The target is a metal-binding protein from Pleomorphomonas, possibly a single domain of it.

Target sequence: MKSHLLAIALLAASTSLAGAAGQTVDVVLNEGCMCCHEWIAHMQAAGYTVNASELDYDAITARKTQLGIPEDAASCHTAVVGGYAIEGHVPAALVDRLLAEKPDAVGLAAPGMPLGSPGMGADADAEPFDVLLIGKDGATRVFATVEPDRG

Starting binder sequence: MRRERRREFYLEYTPKLRRFFQYAKEGEPVVAEELEELYRLVKEVPRGKEEILLELLDELLEKIAEKGNISTEDAKRLHAILYKIWQRIE

In silico complex, binder last:
């Protein structure tokens, strides 16, 4: 009886991470990408552990091709989490949903750098943007339409 | 040829953009010659018929030139515009 209570208390203390406890995001980006680092902070605030690596143009381009990310879905940084590619400024809540649903897919993309997306800061002129699901066949489909941060 | 032009454009604009992010973060004035170099880089690259994108860039660069400094918000807008130009290089 007493040993079970101690074990429960220790487990509870060690599981203080929120959301995606134990999940690691491996991110590649170009040197000095401010919006990339702000997206990393967004993911860390959501409970992810983030490993970031700076790569040159050729290495990042090769990584996107290897992961199956379509050129027109590309962004300034590329991540992998739970075996899925996460391209660009994807909200952490949609990464959570992806990992819960576990579709047979490459991953998610927010093409470009949508104003008002996570890591891009608030922008009064921001418009809703799509997060795409990347299929194994290379086709994309809307996973969610996101309301941006307009401030 | 297209891949070479895209790669060259990327490698030329990214160090300049990094300096603009530094200016924004540290509150330093923008160096006028660096801004003019960015103007020239964009004007020389063959690309699609995206006149609206070029107009947005011109307005942003003029704003920066008139103020003599750059906000973090404007540096992020500049990055997003340059990335779209890069994607549309023919």
């Amino acid at each position: 009886m007493k040993s079970h209570l101690l074990a429960i208390a220790l487990l509870a203390a060690s599981t203080s991470l929120a959301g995606a406890a134990g999940q690691t995001v491996d991110v590649v980006l170009n040197e000095g990408c401010m919006c990339c680092h702000e997206w990393i902070a967004h993911m860390q605030a959501a409970g992810y552990t983030v490993n970031a690596s700076e790569l040159d143009y050729d290495a990042i381009t090769a990584r996107k091709t290897q992961l199956g990310i379509p050129e027109d879905a590309a962004s300034c940084h590329t991540a992998v989490v739970g075996g899925y590619a996460i391209e660009g400024h994807v909200p952490a809540a949609l990464v959570d949903r992806l990992l819960a649903e576990k579709p047979d897919a490459v991953g998610l993309a927010a093409p470009g750098m949508p104003l008002g997306s996570p890591g891009m800061g608030a922008d009064a002129d921001a418009e809703p943007f799509d997060v795409l699901l990347i299929g194994k066949d290379g086709a994309t489909r809307v996973f969610a339409t996101v309301e941006p941060d307009r401030g | 040829m297209r891949r070479e032009r895209r790669r060259e454009f990327y490698l030329e604009y990214t160090p300049k953009l990094r300096r603009f992010f530094q200016y924004a973060k540290e509150g330093e004035p923008v160096v006028a010659e660096e801004l003019e170099e960015l103007y020239r880089l964009v004007k020389e690259v063959p690309r699609g018929k995206e006149e609206i994108l070029l107009e947005l860039l011109d307005e942003l660069l003029e704003k920066i030139a008139e103020k003599g400094n750059i906000s973090t918000e404007d540096a992020k807008r500049l990055h997003a515009i340059l990335y779209k130009i890069w994607q549309r290089i023919e």

All structures and changes in binding described here are computed, and none has been confirmed by measurement.

## Round 1: R18L

When R18L is introduced, the predicted complex with the target is much weaker. In the binder's first helix, R18 lies against target loop residues E31 and G32 and hydrogen-bonds to the E31 backbone. Leucine cannot make that bond. The binder settles differently, with L18 only grazing the target's C76 and M113, and binder R77 loses its salt bridge to target D125. The penalty may owe more to this rearrangement than to the missing bond.

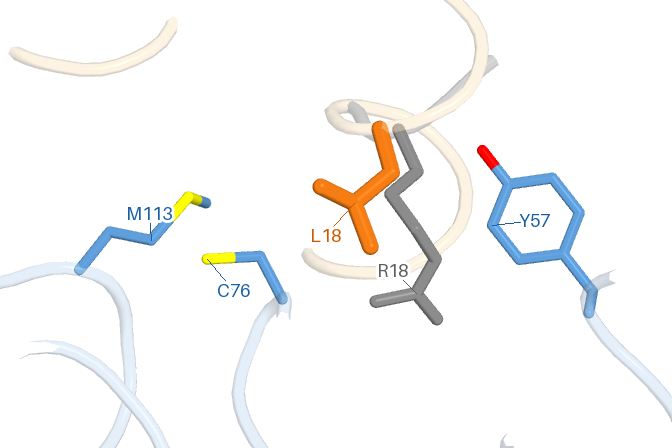
R18L near target Y57, C76 and M113, with the old binder laid onto the new pose; the old side chain is gray, the new one orange and target residues blue. Dashes in these pictures mark polar contacts in a single prediction; the description keeps to bonds found in a majority of the models.

## Round 2: R7Y

According to the prediction, R7Y makes the binder far worse at holding the target. R7, in the first helix, rests against target Y57 and forms a salt bridge with target D58. Tyrosine keeps the Y57 contact but has no charge to offer D58, which suggests that the salt bridge is the valuable part.

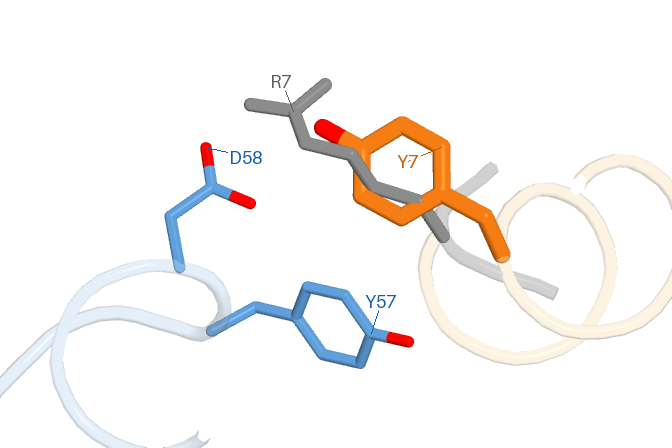
R7Y beside target Y57 and D58.

## Round 3: R18S

With R18S in place, the binder is predicted to match the running best. The short serine gives up arginine's contact and hydrogen bond with target E31 and only brushes G32. Those interactions therefore seem dispensable, and the trouble in round 1 probably came from leucine itself and the altered docking. The binder keeps R18.

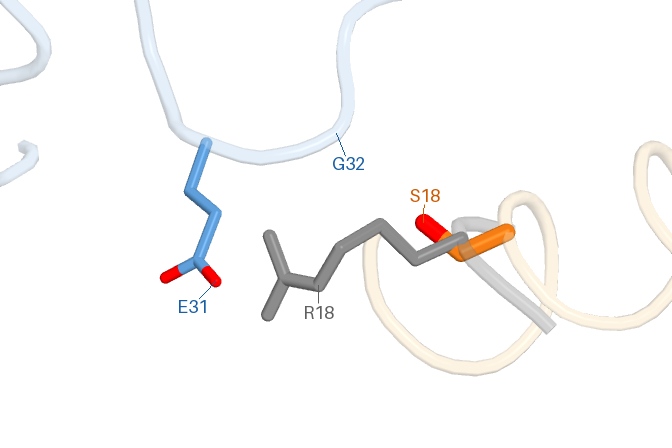
R18S beside target E31 and G32.

## Round 4: K76E

If the binder undergoes K76E, its complex with the target is expected to form far less readily. K76, in the fourth helix, lays its hydrocarbon stem against target M34 and M120 and pairs its amine with target E38. Glutamate retains only the M120 contact. Reversing the charge removes the salt bridge, and an acid is likely a poor neighbor for E38.

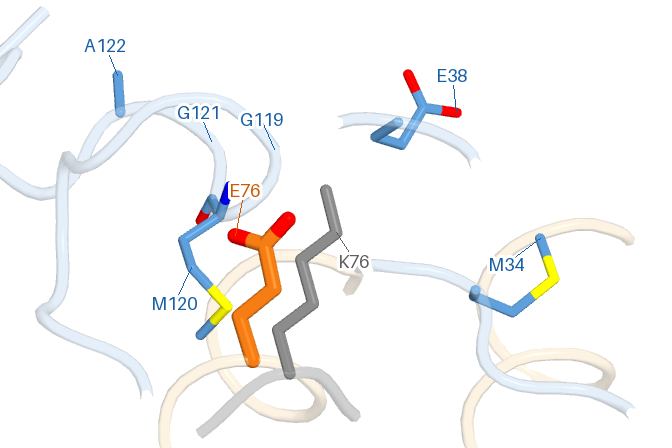
K76E with target M34, E38 and the G119 to A122 stretch.

## Round 5: R2L

When R2L is introduced, the modelled complex is essentially no different in strength. R2, at the start of the first helix, only skims target E71, and leucine makes no lasting contact at all. There appears to be little to lose at this fringe of the interface, and the swap is not kept.

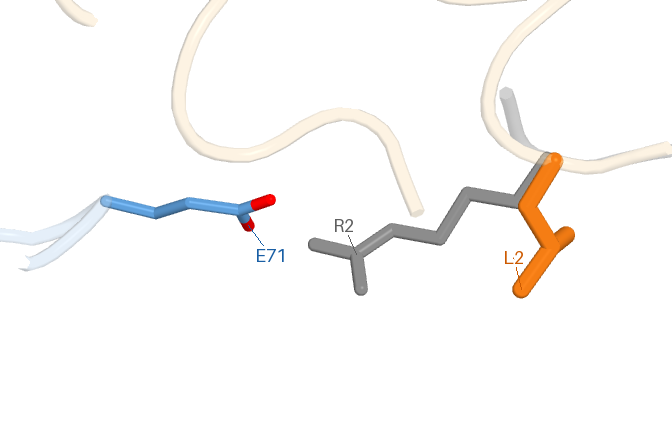
R2L near target E71.

## Round 6: K76D

According to the prediction, K76D makes the binder worse at holding the target. Like glutamate, aspartate touches target M120 but loses the M34 contact and the salt bridge to E38. The contacts do not explain why its penalty is milder, but both acids point to a preference for a long, positive side chain here.

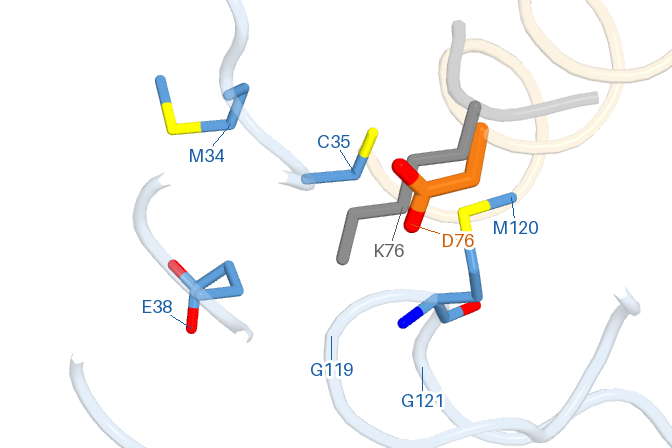
K76D with target M34, C35, E38 and G119 to G121.

## Round 7: F21V

With F21V in place, the binder is predicted to outbind the running best. F21, in the first helix, leans on target M34, and valine preserves that hydrophobic contact with much less bulk. Elsewhere, binder R77 loses its salt bridge to target D125. A compact side chain may sit more comfortably against the methionine, though the contacts alone do not account for the gain. F21V is carried forward in the new running best.

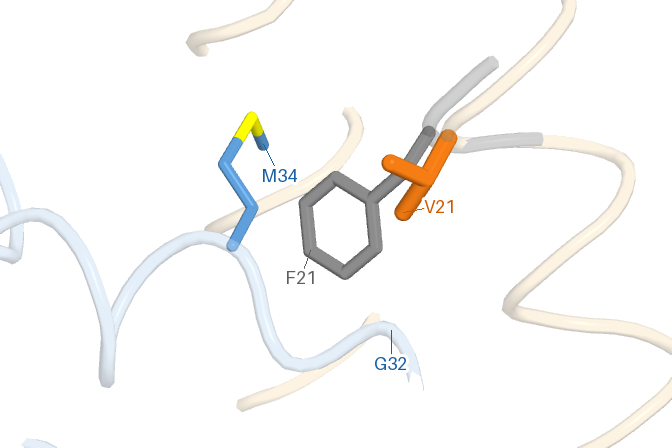
F21V beside target G32 and M34.

## Round 8: A80I

If the binder undergoes A80I, the complex is expected to form much less readily. A80, in the fourth helix, lightly touches target M113 and M120. Isoleucine presses against L115 and M120, and binder K76 gains a hydrogen bond to the M120 backbone. However, binder residues R18, T72 and Y83 lose their contacts with target G32, M34 and A74, respectively. The larger side chain seems to act as a wedge, improving local packing at the expense of the wider fit.

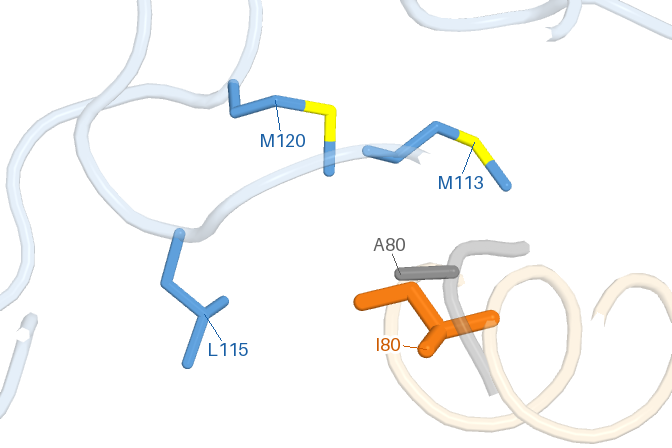
A80I among target M113, L115 and M120.

## Round 9: R77E

When R77E is introduced, the predicted complex is about as tight as before. R77, in the fourth helix, forms a salt bridge with target D123. Glutamate replaces that attraction with a pairing of negative charges, while a similar pairing between binder E73 and D123 disappears. One repulsion may partly stand in for another, or charge may matter little here. The binder keeps R77.

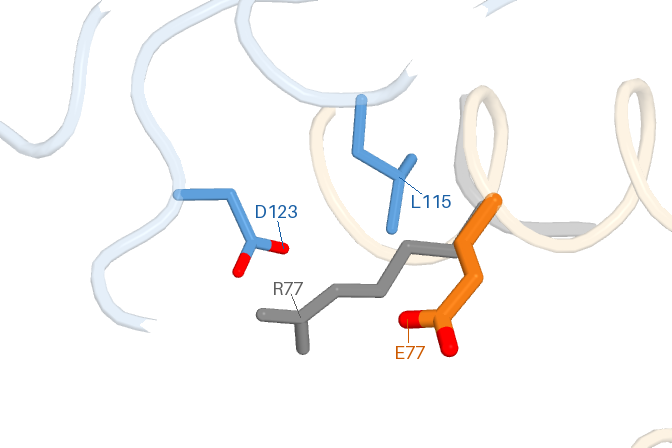
R77E near target L115 and D123.

## Round 10: T72V

According to the prediction, T72V makes the binder no better or worse at holding the target. Threonine and valine have nearly the same shape, and either rests against target M34 from the fourth helix, so the hydroxyl seems unnecessary. Binder R77 picks up a contact with target L115 and a salt bridge to D125, without evident benefit. T72 stays.

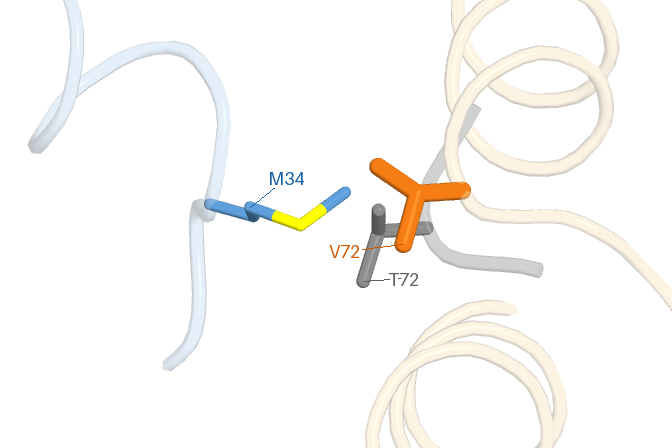
T72V beside target M34.

## Round 11: Y10L

With Y10L in place, the binder is predicted to fall far short of the running best. From the first helix, Y10 spans target N30 and Y57. Leucine reaches only Y57, and binder R18 also loses its packing against target E31. The long aromatic side chain, with its polar tip, probably helps hold this helix against the target's N30 loop.

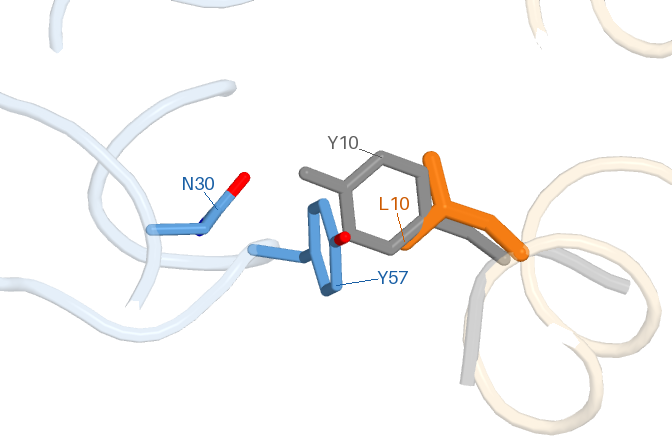
Y10L with target N30 and Y57.

## Round 12: V21I

If the binder undergoes V21I, the complex is expected to form about as readily. Isoleucine meets target M34 just as valine does, and binder R77 regains its salt bridge to target D125. Either branched aliphatic side chain appears to suit this spot, with no reward for the extra carbon. V21 stays.

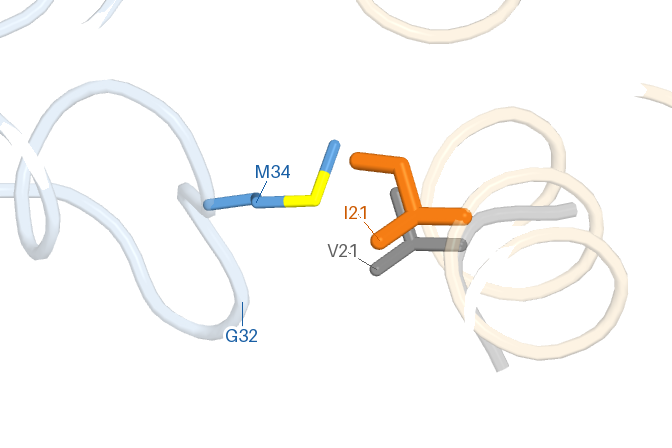
V21I beside target G32 and M34.

## Round 13: R6F

When R6F is introduced, the modelled complex is much weaker. R6, in the first helix, forms a salt bridge with target E71, whereas phenylalanine finds no stable partner. Binder R18 and Y83 also lose their contacts with target E31 and A74, respectively. Binder K76 gains packing against target E38, R77 bridges to target D125, and E73 moves away from the acidic target D123, but these changes do not compensate. The pairing with E71 likely anchors this end of the helix.

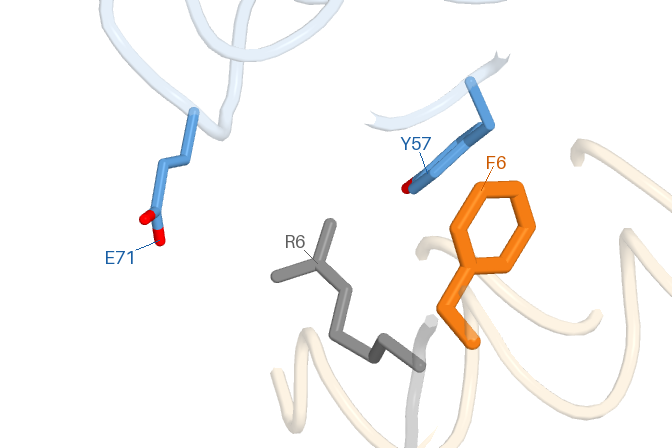
R6F near target Y57 and E71.

## Round 14: T14Y

According to the prediction, T14Y makes the binder better at holding the target. T14, in the first helix, has no consistent contact with the target. Tyrosine reaches across, lies against target N30 and hydrogen-bonds to the backbone of E31 and C33. Binder Q87 also gains a hydrogen bond to the backbone of target E71, while R18 loses touch with target G32.

Loops often leave backbone polar groups available, and tyrosine can offer them a hydroxyl while its ring supplies packing. That combination plausibly explains the gain. T14Y joins F21V in the running best.

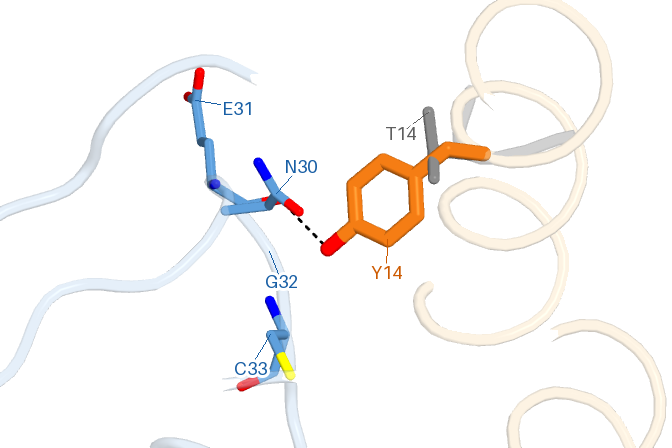
T14Y beside target N30, E31, G32 and C33.

## Round 15: E73I

With E73I in place, the binder is predicted to perform on a par with the running best. E73, in the fourth helix, puts a negative charge near target D123. Isoleucine removes it and rests against target G121. The exchange looks favorable chemically, so its lack of effect suggests that the repulsion is mild. E73 stays.

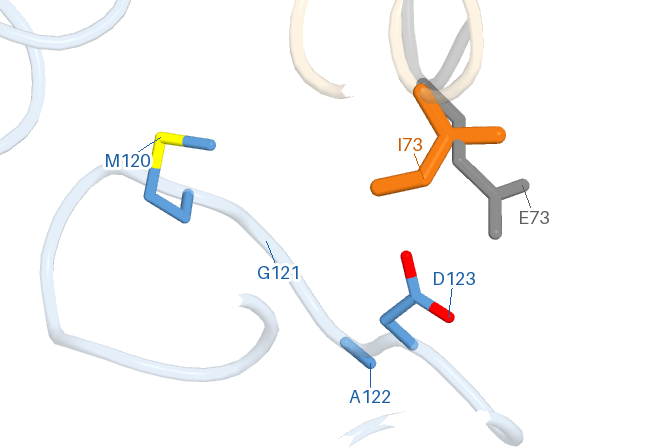
E73I beside the target stretch from M120 to D123.

## Round 16: L11F

If the binder undergoes L11F, the complex is expected to form far less readily. L11, in the first helix, makes only glancing contact with target Y57. The variant cannot be placed reliably on the target, so its contacts are unknown. The ring might crowd Y57 or the binder's own side chains, but that is conjecture.

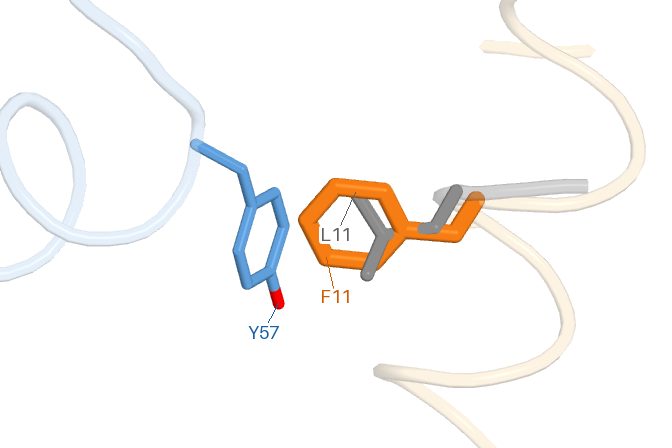
L11F near target Y57, with the variant laid onto the earlier design's pose.

## Round 17: R77E

When R77E is introduced again, now alongside Y14, the predicted complex is about equally tight. The salt bridge to target D123 once more gives way to two neighboring acids. This time no relief at binder E73 accompanies it, which strengthens the inference that charge matters little here, perhaps because water screens it. The swap is not kept.

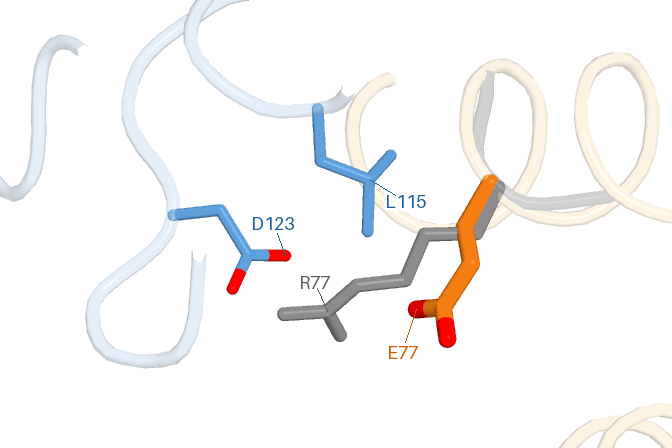
R77E near target L115 and D123, in the binder carrying T14Y.

## Round 18: R7P

According to the prediction, R7P makes the binder much worse at holding the target. Arginine's contact with target Y57 and its salt bridge to D58 both vanish, and the binder docks differently, with proline just grazing target E71. Proline lacks a backbone amide hydrogen and may also distort the first helix. As with R7Y, losing the charge that pairs with D58 accompanies a large penalty.

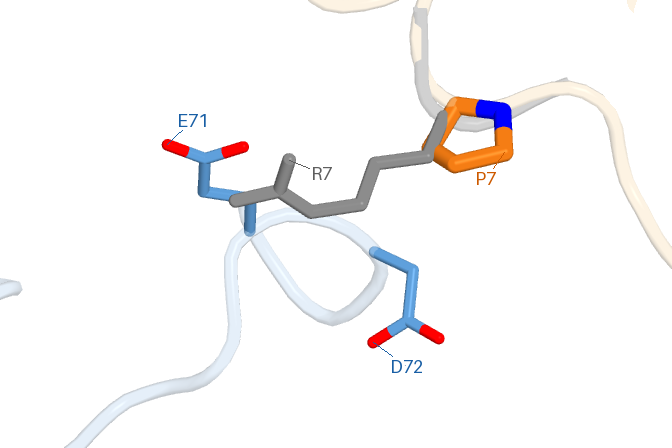
R7P near target E71 and D72, with the old binder laid onto the new pose.

## The final design

The best design overall carries F21V and T14Y. It is predicted to bind better than the starting binder, and its interface is modelled with confidence.

Final binder sequence: MRRERRREFYLEYYPKLRRFVQYAKEGEPVVAEELEELYRLVKEVPRGKEEILLELLDELLEKIAEKGNISTEDAKRLHAILYKIWQRIE

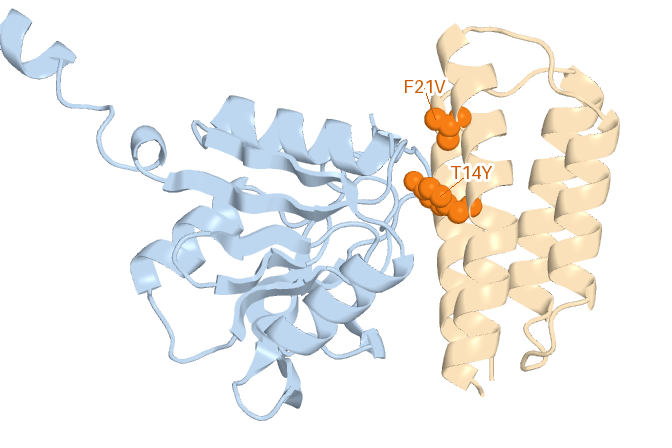
The whole final complex, with the target pale blue, the binder pale orange and the side chains that differ from the start as orange spheres.

## What the target wants

The predictions favor long, positive side chains at binder positions 6, 7 and 76, facing target E71, D58 and E38, respectively. Every replacement tried there weakens predicted binding. Salt bridges are not all equal, however: the one from binder R77 to target D123 can be given up at little cost.

Along the target's N30 to C33 loop, the predictions favor tyrosines at binder positions 10 and 14, which combine packing with hydrogen bonding. Against target M34, they favor a compact hydrophobic residue at position 21, with isoleucine as acceptable as valine. Binder H79, Y83 and W86 also line the interface, meeting target M113, the surface around S75 and G112, and Y57, respectively, though no round tests them.

Binder positions 2, 72, 73 and 77 tolerate the swaps tried, and position 18 accepts serine but not leucine. The predictions argue against acids at 76, against tyrosine or proline at 7, and against extra bulk at 11 or 80, where a light touch on the target does not seem to mean there is room to fill.